# Tuning an antibody against a Suttonella ornithocola membrane protein

A glutamate in one of the target's loops sits at the heart of this site, where the starting antibody Fv reached it with hydrogen bonds from both VH and VL. The target is a predicted membrane protein from Suttonella ornithocola.

Target sequence: MKKMIGFNIALFALGGCAMQHGGTASANQVSEWGLYTYGHEVRVFQPCGSETEWWAEADKEGVSEALEKASMAKAEQVGKPYQAVLAKIRHTLPEKATDGFAESYDAAVTITAVELIEPNGVCRES

Starting Fv: VH: QVQLQESGAELVRPGASVKLSCKASGYIDKHDIFNWVKQRPGQGLEWIGNIRPAREKANYNQKFKDKATLTVDKSSNTAYIQLSSPTSEDSAVYYCTRIDGFDEYWGQGTTLTVSA VL: DIQLTQSPALMSASPGEKVTMTCSASSSVSYMYWYQQKPRSSPKPWIYLTSKLQSGVPARFSGSGSGTSYSLTISSMEAEDAATYYCQQSGNFPYTFGGGTKLELK

Structure prediction before any mutation:
Amino acid sequence: MKKMIGFNIALFALGGCAMQHGGTASANQVSEWGLYTYGHEVRVFQPCGSETEWWAEADKEGVSEALEKASMAKAEQVGKPYQAVLAKIRHTLPEKATDGFAESYDAAVTITAVELIEPNGVCRES
Amino acid sequence: QVQLQESGAELVRPGASVKLSCKASGYIDKHDIFNWVKQRPGQGLEWIGNIRPAREKANYNQKFKDKATLTVDKSSNTAYIQLSSPTSEDSAVYYCTRIDGFDEYWGQGTTLTVSA
Amino acid sequence: DIQLTQSPALMSASPGEKVTMTCSASSSVSYMYWYQQKPRSSPKPWIYLTSKLQSGVPARFSGSGSGTSYSLTISSMEAEDAATYYCQQSGNFPYTFGGGTKLELK
């Protein structure tokens, strides 16, 4: 059982538009490119262009499976552990963790979807 | 091969703080981790906590957060566990482990005996 | 904390017998890890990521499972397989170990 991470759900309001995407359960999510590393005791996402490292886990079974396997496959292929893969993920807003493995990282996020995986890609300036 | 050199066996009186060490050979990736595991005689294994040299912040099993202090010296690639106010319940073998992606390395263990 | 319950706590097998031991988690985990420990020795990593054998582990060992139910199987018991086996989960904080299954040679 994971300790509580102080995630907050808020509705986005778009100026001049009556339509919003996302319900209360899915509000305040971000899709962005970053480098994901998976290993024994490692579940880390570093957004492109950032020095921050976030502890990143999915809360639903199967959501991050392909991402985890890609990082591990690259590590086996290269012969060195902890190989980062470029991926575009959807995640909750980052929040500082007060316990668990995430406490030693800059923040924790929940991965809600894995949109794209490019194992040998590099971060690009936006 | 990664090698872990743990400090030698310790015999201490109750209440006397003790610090055990674990020196690792080889290069440390920023994701490398030292773990500490306790095994009392004839008992199973308990995870105490871990520490990443690159971040120097420890994560603790709540059971041990008031007992153990984990530190690391990056320049010597050495991890430490300090046990405060030891009692007979702290008599155990203390293993350090190092996780290197898919490979896990265990030290030989340090026996701590706290005299009754 | 995720509790891991290993069954049986103690078992015996003759050479050539198939051995299966289980590890049940109190809630879902993504992967299970297994360790072999012989008397007066440190635990040895044995199976990682549920089903992958550590280097040097004989092919007669296999691991399987998902969710809350995991197992370690020895297809044909050998004398050197007598040991205590621990399961471990490391996907959820804090890391937890099972209580162990002691496997004896009959």
């Amino acid at each position: 059982m994971k300790k509580m991470i102080g995630f907050n759900i808020a509705l986005f309001a778009l100026g001049g538009c009556a339509m919003q995407h996302g319900g209360t359960a899915s509000a305040n999510q971000v899709s962005e490119w970053g480098l994901y590393t998976y290993g024994h005791e490692v579940r880390v996402f570093q957004p492109c262009g950032s020095e921050t490292e976030w502890w990143a886990e999915a809360d639903k079974e199967g959501v991050s499976e392909a991402l985890e396997k890609a990082s591990m496959a690259k590590a086996e292929q290269v012969g060195k552990p902890y190989q980062a893969v470029l991926a575009k993920i959807r995640h909750t807003l980052p929040e500082k963790a007060t316990d668990g493995f995430a406490e030693s990282y800059d923040a924790a996020v929940t991965i809600t979807a894995v949109e794209l995986i490019e194992p040998n890609g590099v971060c690009r300036e936006s | 091969q990664v090698q872990l050199q743990e400090s030698g066996a310790e015999l201490v009186r109750p209440g006397a703080s003790v610090k055990l060490s674990c020196k690792a050979s080889g290069y440390i990736d920023k994701h490398d981790i030292f773990n500490w595991v306790k095994q009392r005689p004839g008992q199973g294994l308990e995870w105490i906590g871990n520490i990443r040299p690159a971040r120097e912040k420890a994560n603790y099993n709540q059971k041990f957060k008031d007992k153990a202090t984990l530190t690391v010296d990056k320049s010597s690639n050495t991890a430490y566990i300090q046990l405060s106010s030891p009692t007979s319940e702290d008599s155990a073998v203390y293993y350090c482990t190092r996780i290197d992606g898919f490979d896990e390395y265990w030290g030989q263990g340090t026996t701590l005996t706290v005299s009754a | 904390d995720i509790q891991l319950t290993q069954s049986p706590a103690l078992m015996s097998a003759s050479p050539g017998e198939k051995v299966t031991m289980t590890c049940s988690a109190s809630s879902s985990v993504s992967y299970m890890y297994w360790y072999q420990q012989k008397p007066r020795s440190s635990p040895k990593p044995w199976i990682y990521l549920t089903s992958k054998l550590q280097s040097g582990v004989p092919a007669r060992f296999s691991g399987s499972g998902s969710g809350t139910s995991y197992s370690l199987t020895i297809s044909s018991m050998e004398a050197e397989d007598a040991a205590t086996y621990y399961c471990q989960q490391s996907g959820n904080f804090p890391y937890t170990f099972g209580g162990g299954t002691k496997l004896e040679l009959k």

All structures here are models, and every verdict on binding is a prediction drawn from them, not a measurement.

Residues are numbered sequentially along each chain. Antibody residues carry VH or VL, and the rest, such as that central Glu41, belong to the target. Each mutant was made from and compared with the working design, the best one found up to that point.

## 1. VH Asp29Tyr

VH Asp29Tyr left predicted binding essentially unchanged. The CDR-H1 aspartate lay against target Tyr82, and the larger tyrosine reached Pro81 as well. Elsewhere contacts were traded, with some gained at target Val44 and Tyr38 and others lost at Met72 and His40. The gains and losses may have cancelled, and the aspartate stayed.

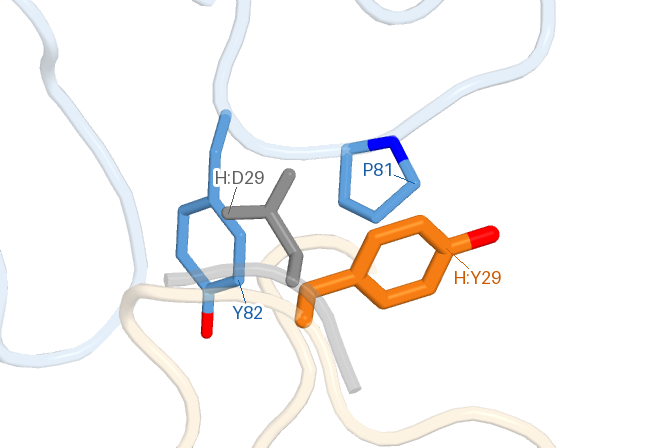
VH Asp29Tyr beside target Pro81 and Tyr82, with the old side chain in gray, the new one in orange and target residues in blue. Throughout, dashed lines are the polar contacts of just the one model drawn; the text goes by what most predictions agree on, which may be fewer bonds.

## 2. VL Tyr33Leu

With VL Tyr33Leu, computed binding held about level. Tyrosine and leucine both packed against target His40 from CDR-L1, which suggests that this contact needs a nonpolar surface more than an aromatic ring. The change was not adopted.

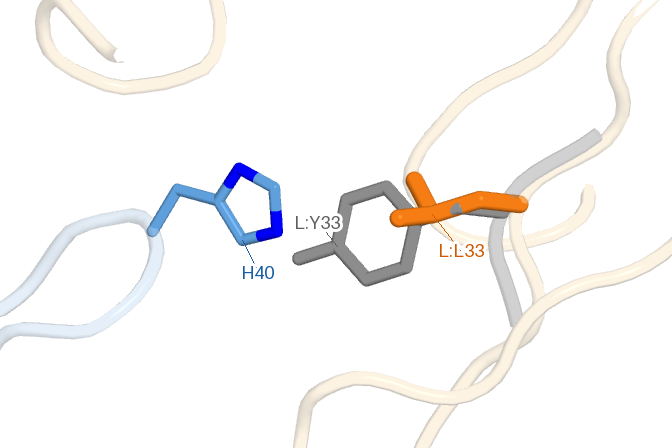
VL Tyr33Leu next to target His40.

## 3. VH Arg55Pro

VH Arg55Pro reduced predicted binding. The CDR-H2 arginine had formed salt bridges with target Glu53 and Asp106, hydrogen-bonded to the backbone of Ser104 and rested on Tyr105. The mutant could not be placed reliably on the target. Proline offers neither charge nor a hydrogen-bond donor, so it probably removed an anchor. Arginine was retained.

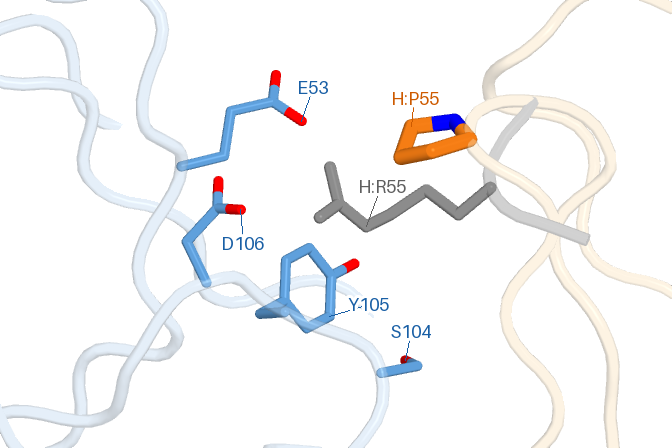
VH Arg55Pro laid onto the earlier design's pose, with target Glu53, Ser104, Tyr105 and Asp106.

## 4. VL Tyr31Lys

The VL Tyr31Lys mutant was a better predicted binder and became the working design. The CDR-L1 tyrosine had packed against target Tyr38 and hydrogen-bonded to Glu68, whereas lysine found no lasting partner. These contacts do not explain the gain, although a positive charge might be attracted from a distance by the target's acidic residues.

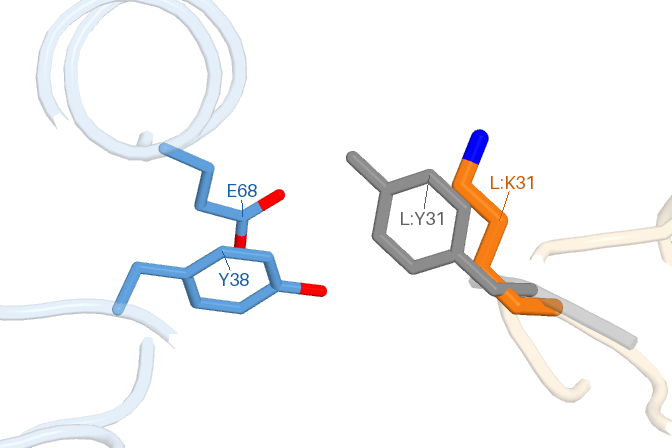
VL Tyr31Lys with target Tyr38 and Glu68.

## 5. VH Asp29Asn + VH His31Phe + VL Gly91Ser

Computed binding fell sharply with VH Asp29Asn + VH His31Phe + VL Gly91Ser. In CDR-H1, the aspartate had touched target Tyr82, and the histidine had packed against Thr37, Val42 and Tyr82. The CDR-L3 glycine had only grazed the target. With no trustworthy model of the mutant complex, the loss cannot be pinned on any one change. All three were dropped.

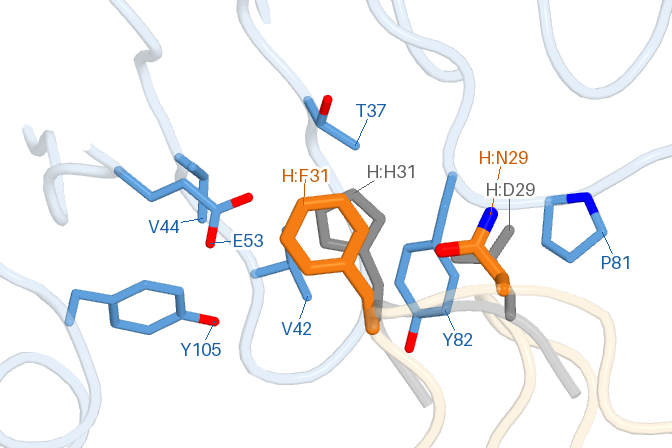
VH His31Phe and VH Asp29Asn near target Thr37, Val42, Val44, Glu53, Pro81, Tyr82 and Tyr105.

## 6. VH Asp100Gly

The predicted effect of VH Asp100Gly was negative, and it was discarded. Both residues merely brushed target Pro81 and Tyr82, so the direct contacts say little. Glycine may have loosened CDR-H3. Farther away, VH His31 lost its contact with target Thr37, and VH Arg52 its salt bridge to Glu53.

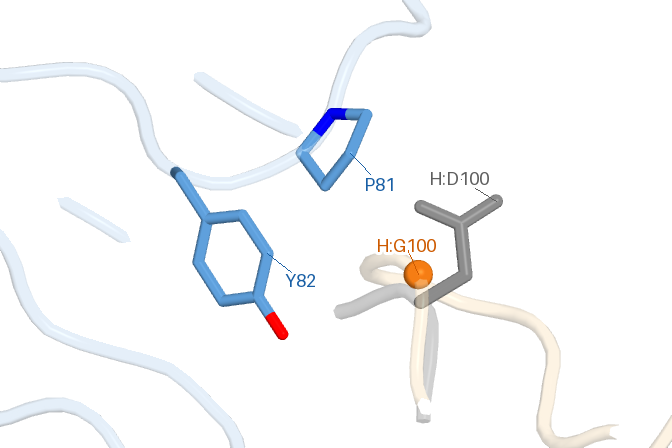
VH Asp100Gly beside target Pro81 and Tyr82.

## 7. VH His31Lys + VH Arg52Phe + VL Tyr95Ser

VH His31Lys + VH Arg52Phe + VL Tyr95Ser gave a poorer predicted binder. Lysine gained a salt bridge to target Glu53 but lost the packing on Val42. Phenylalanine, in CDR-H2, lay against Ser104 and Tyr105 but could not replace arginine's salt bridge to Glu53 or hydrogen bond to Tyr105. Serine, in CDR-L3, gave up tyrosine's contacts with Glu41 and Phe101. Any of these losses could have mattered, and none of the changes was kept.

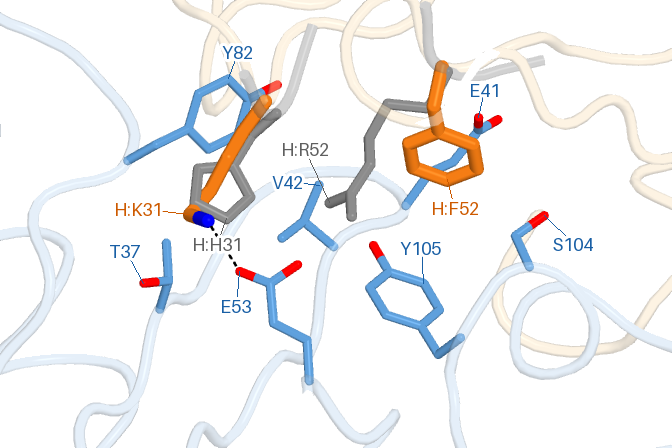
VH His31Lys and VH Arg52Phe among target Thr37, Glu41, Val42, Glu53, Tyr82, Ser104 and Tyr105.

## 8. VL Leu49Thr

Predicted binding went down with VL Leu49Thr. The CDR-L2 leucine had leaned on Met72 in a target helix, while threonine made no consistent contact. A shorter, more polar side chain is probably a poor partner for methionine, so leucine remained.

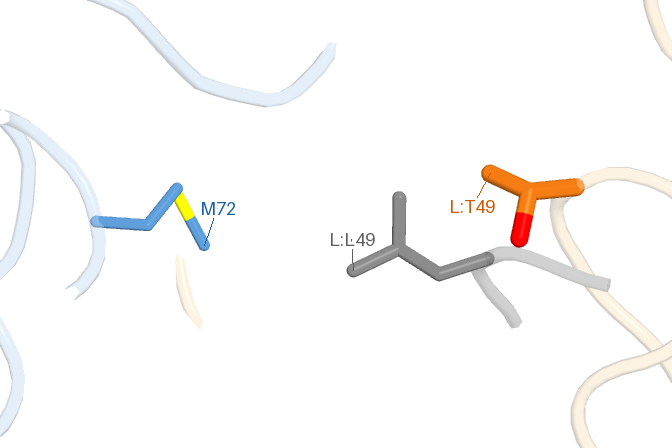
VL Leu49Thr with target Met72.

## 9. VH His31Tyr

VH His31Tyr improved predicted binding and was carried forward. Tyrosine kept histidine's packing against target Thr37, Val42 and Tyr82, extended it to Val44 and added a hydrogen bond to Glu53, although VH Lys30 lost its salt bridge to that glutamate. Tyrosine seems to suit both features of this patch, with a ring for the strand valines and a hydroxyl for the carboxylate beside them.

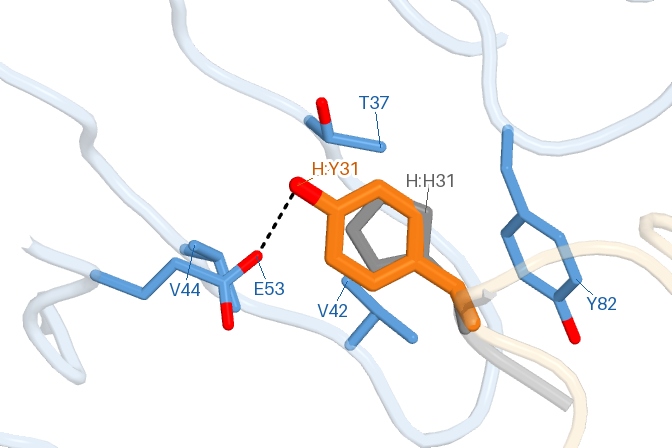
VH His31Tyr with target Thr37, Val42, Val44, Glu53 and Tyr82.

## 10. VH Lys57His

VH Lys57His lowered computed binding and was set aside. The CDR-H2 lysine had touched target Ser104, while histidine hydrogen-bonded to it and also packed against Glu103. Richer local contacts therefore did not guarantee a gain. The cost may lie in removing a positive charge near Glu103, or in the bonds lost between VH Arg52 and target Glu53 and between VL Ser90 and target His40.

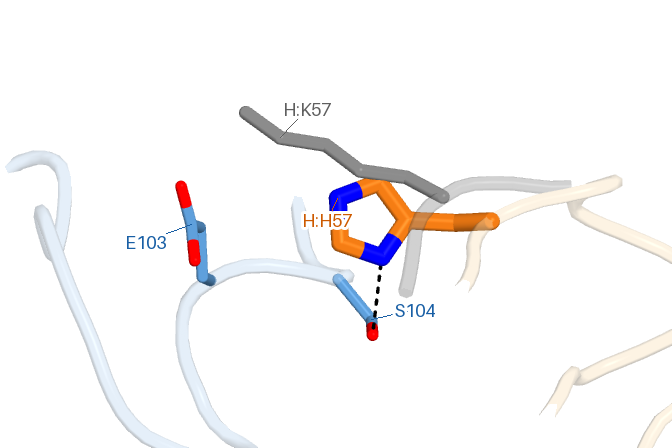
VH Lys57His beside target Glu103 and Ser104.

## 11. VH Asp100Ser

Computed binding rose sharply with VH Asp100Ser, which joined the working design. Aspartate had rested against target Pro81, and serine only skimmed Pro81 and Tyr82. Elsewhere, VH Lys57 gained a salt bridge to target Glu103 and VL Leu49 regained Met72, while VL Tyr95 lost a hydrogen bond to Glu41.

Shedding a negative charge cannot be the whole explanation, because glycine did that too. Serine may remove the charge without making the loop so flexible.

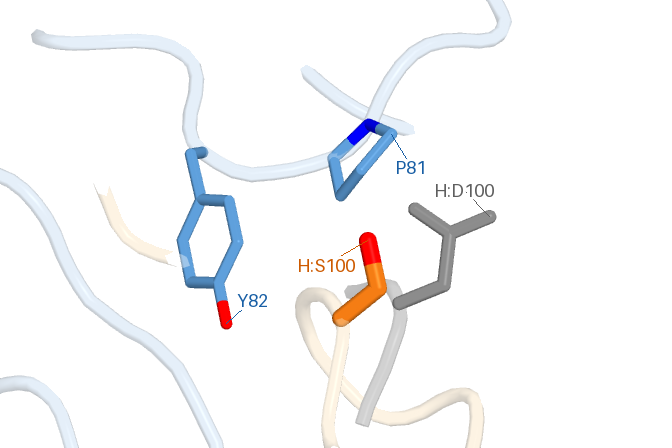
VH Asp100Ser near target Pro81 and Tyr82.

## 12. VH Phe34Met

The VH Phe34Met mutant was a poorer predicted binder, so phenylalanine stayed. Neither residue at this CDR-H1 position engaged the target, yet VH Arg52 and VH Arg55 both lost contacts with target Tyr105. The phenylalanine may support the binding loops from within the domain.

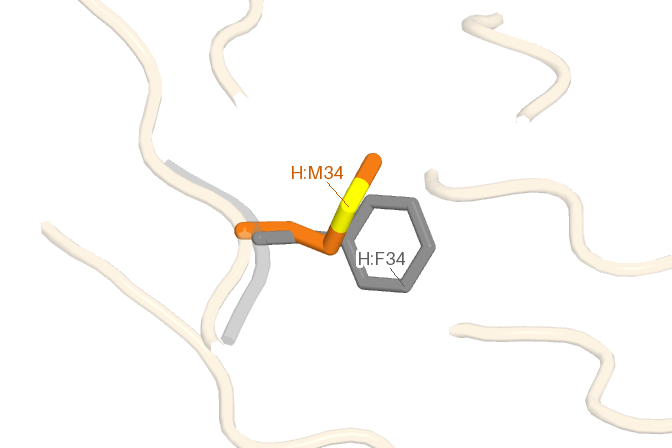
VH Phe34Met, with no target residue close enough to be drawn.

## 13. VH Ile28Thr + VL Gly91Ser + VL Tyr95Pro

For VH Ile28Thr + VL Gly91Ser + VL Tyr95Pro, the predicted effect was positive, and all three were kept. Neither the CDR-H1 threonine nor the CDR-L3 serine made a stable target contact. Proline gave up tyrosine's packing against target Glu41 but held on to Phe101, which framework VH Trp47 now touched too.

Proline might steady CDR-L3 while preserving a nonpolar contact that serine lacked in mutant 7, but no single change can be credited. VL Gly91Ser had also appeared in mutant 5, so a change discarded as part of one group can be acceptable in another.

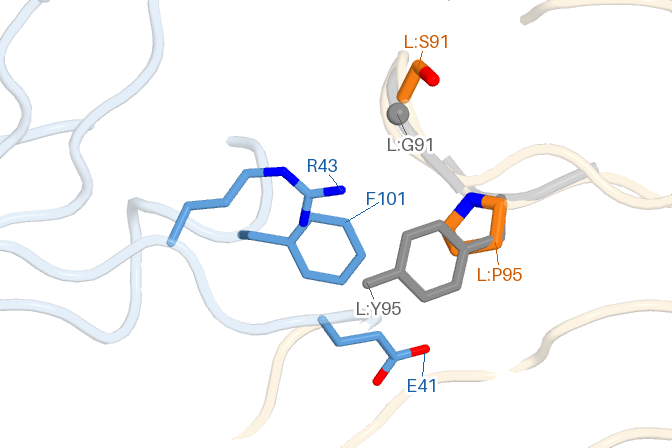
VL Tyr95Pro and VL Gly91Ser with target Glu41, Arg43 and Phe101.

## 14. VH Gly101Leu

Predicted binding was greatly reduced by VH Gly101Leu. The backbone of this CDR-H3 glycine had hydrogen-bonded to target Tyr82 and to the backbone of His40. Leucine packed against Met72 instead, and VH Tyr31 lost its hydrogen bonds to target Glu53 and Tyr82. The loop probably needs glycine's small size or backbone freedom to sit so close, and glycine was retained.

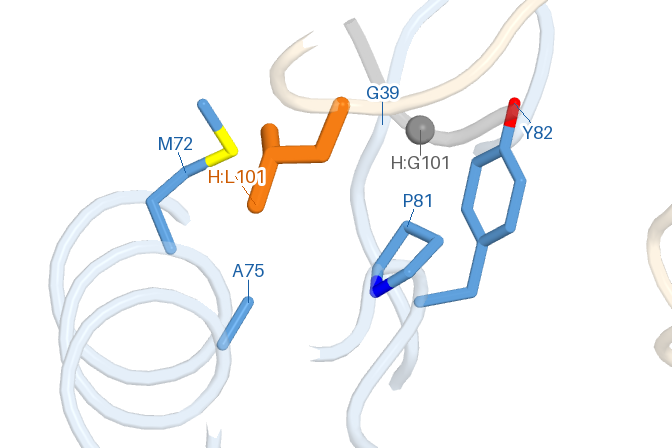
VH Gly101Leu among target Gly39, Met72, Ala75, Pro81 and Tyr82.

## 15. VH Ile99Thr

VH Ile99Thr made no clear difference to computed binding. The CDR-H3 isoleucine had packed against target His40 and Glu41, and threonine exchanged this for a hydrogen bond to Glu41, apparently an even trade. The backbone hydrogen bond to Tyr82 persisted. The working design stayed as it was.

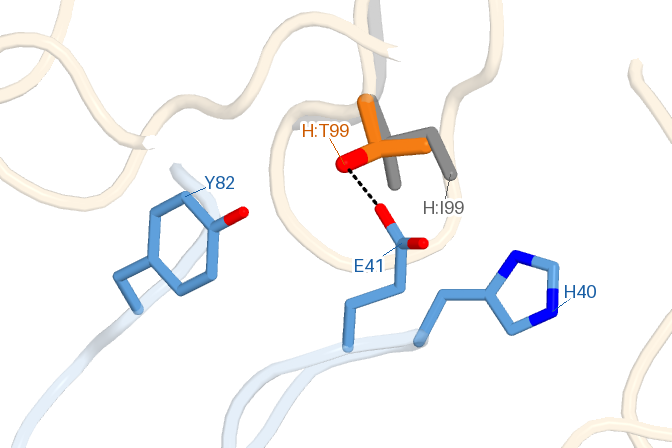
VH Ile99Thr with target His40, Glu41 and Tyr82.

## 16. VH Ile99Leu

Predicted binding was about the same with VH Ile99Leu, which was not taken forward. Leucine reproduced isoleucine's packing against target His40 and Glu41 and its backbone bond to Tyr82. Since all three residues tried here made that bond, it may matter more than the exact side chain.

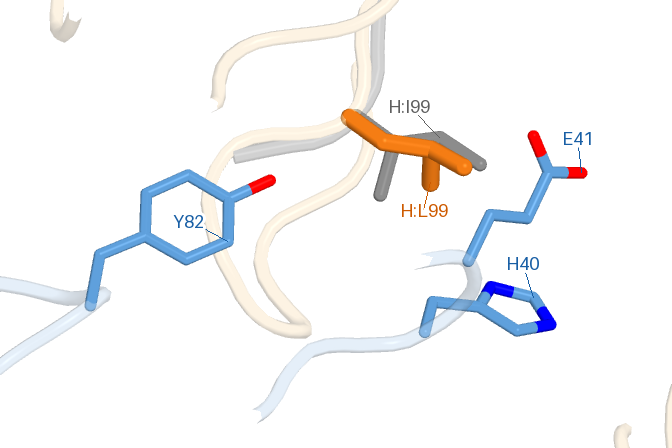
VH Ile99Leu with target His40, Glu41 and Tyr82.

## 17. VH Asn59Arg

VH Asn59Arg produced a much poorer predicted binder and was rejected. The CDR-H2 asparagine had packed against target Phe101 and hydrogen-bonded to Ser104. Arginine lay against Glu103 and Ser104 without forming a salt bridge. VH Trp47 also lost target Phe101, and VH Asn35 its hydrogen bond to Glu41. The long side chain probably disturbed a snug fit.

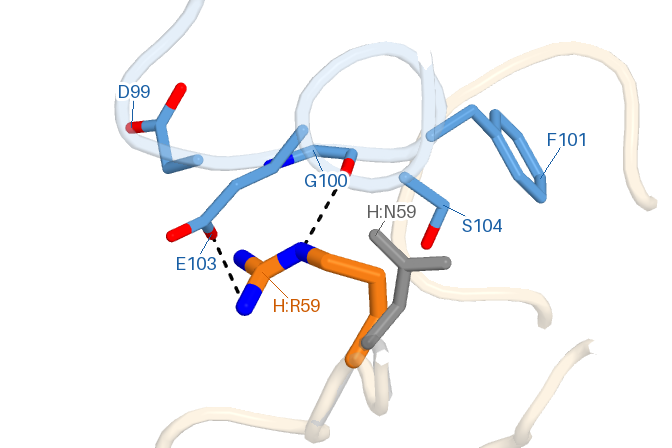
VH Asn59Arg near target Asp99, Gly100, Phe101, Glu103 and Ser104.

## The final design

The best design overall was mutant 13, a far better predicted binder than the start, with a confidently modelled interface. It carried VH Ile28Thr + VH His31Tyr + VH Asp100Ser + VL Tyr31Lys + VL Gly91Ser + VL Tyr95Pro.

Final Fv: VH: QVQLQESGAELVRPGASVKLSCKASGYTDKYDIFNWVKQRPGQGLEWIGNIRPAREKANYNQKFKDKATLTVDKSSNTAYIQLSSPTSEDSAVYYCTRISGFDEYWGQGTTLTVSA VL: DIQLTQSPALMSASPGEKVTMTCSASSSVSKMYWYQQKPRSSPKPWIYLTSKLQSGVPARFSGSGSGTSYSLTISSMEAEDAATYYCQQSSNFPPTFGGGTKLELK

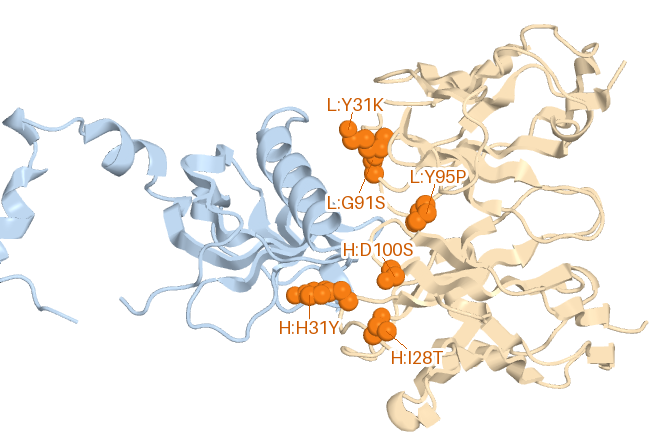
The final complex, with the target in pale blue, the antibody in pale orange and side chains that differ from the start as orange spheres.

## What this target wants from a binder

The predictions favor a close fit around target His40, Glu41 and Tyr82. VH Asn35 and VH Asn50 supplied hydrogen bonds to Glu41, while VH Ile99 and VH Gly101 bonded to Tyr82 through their backbones. In CDR-H3, VH 101 did best as glycine and VH 100 as a small, neutral serine, whereas VH 99 tolerated some variety.

Around that center, the models favor tyrosine at VH 31 for target Val42, Val44 and Glu53, and arginines at VH 52 and VH 55 for the acidic patch of Glu53 and Asp106. Lysine was preferred at VH 57 and, for less clear reasons, at VL 31. Target Met72 took nonpolar partners in VL Leu49 and VH Phe102. Target Phe101 was met by VH Trp47, VL Phe93, VL Pro95 and the compact VH Asn59.

The predictions argue against bulk at VH 59 or VH 101, proline at VH 55, glycine at VH 100 and a short polar residue at VL 49. They also favor leaving VH Phe34 in place, even though it made no steady contact with the target.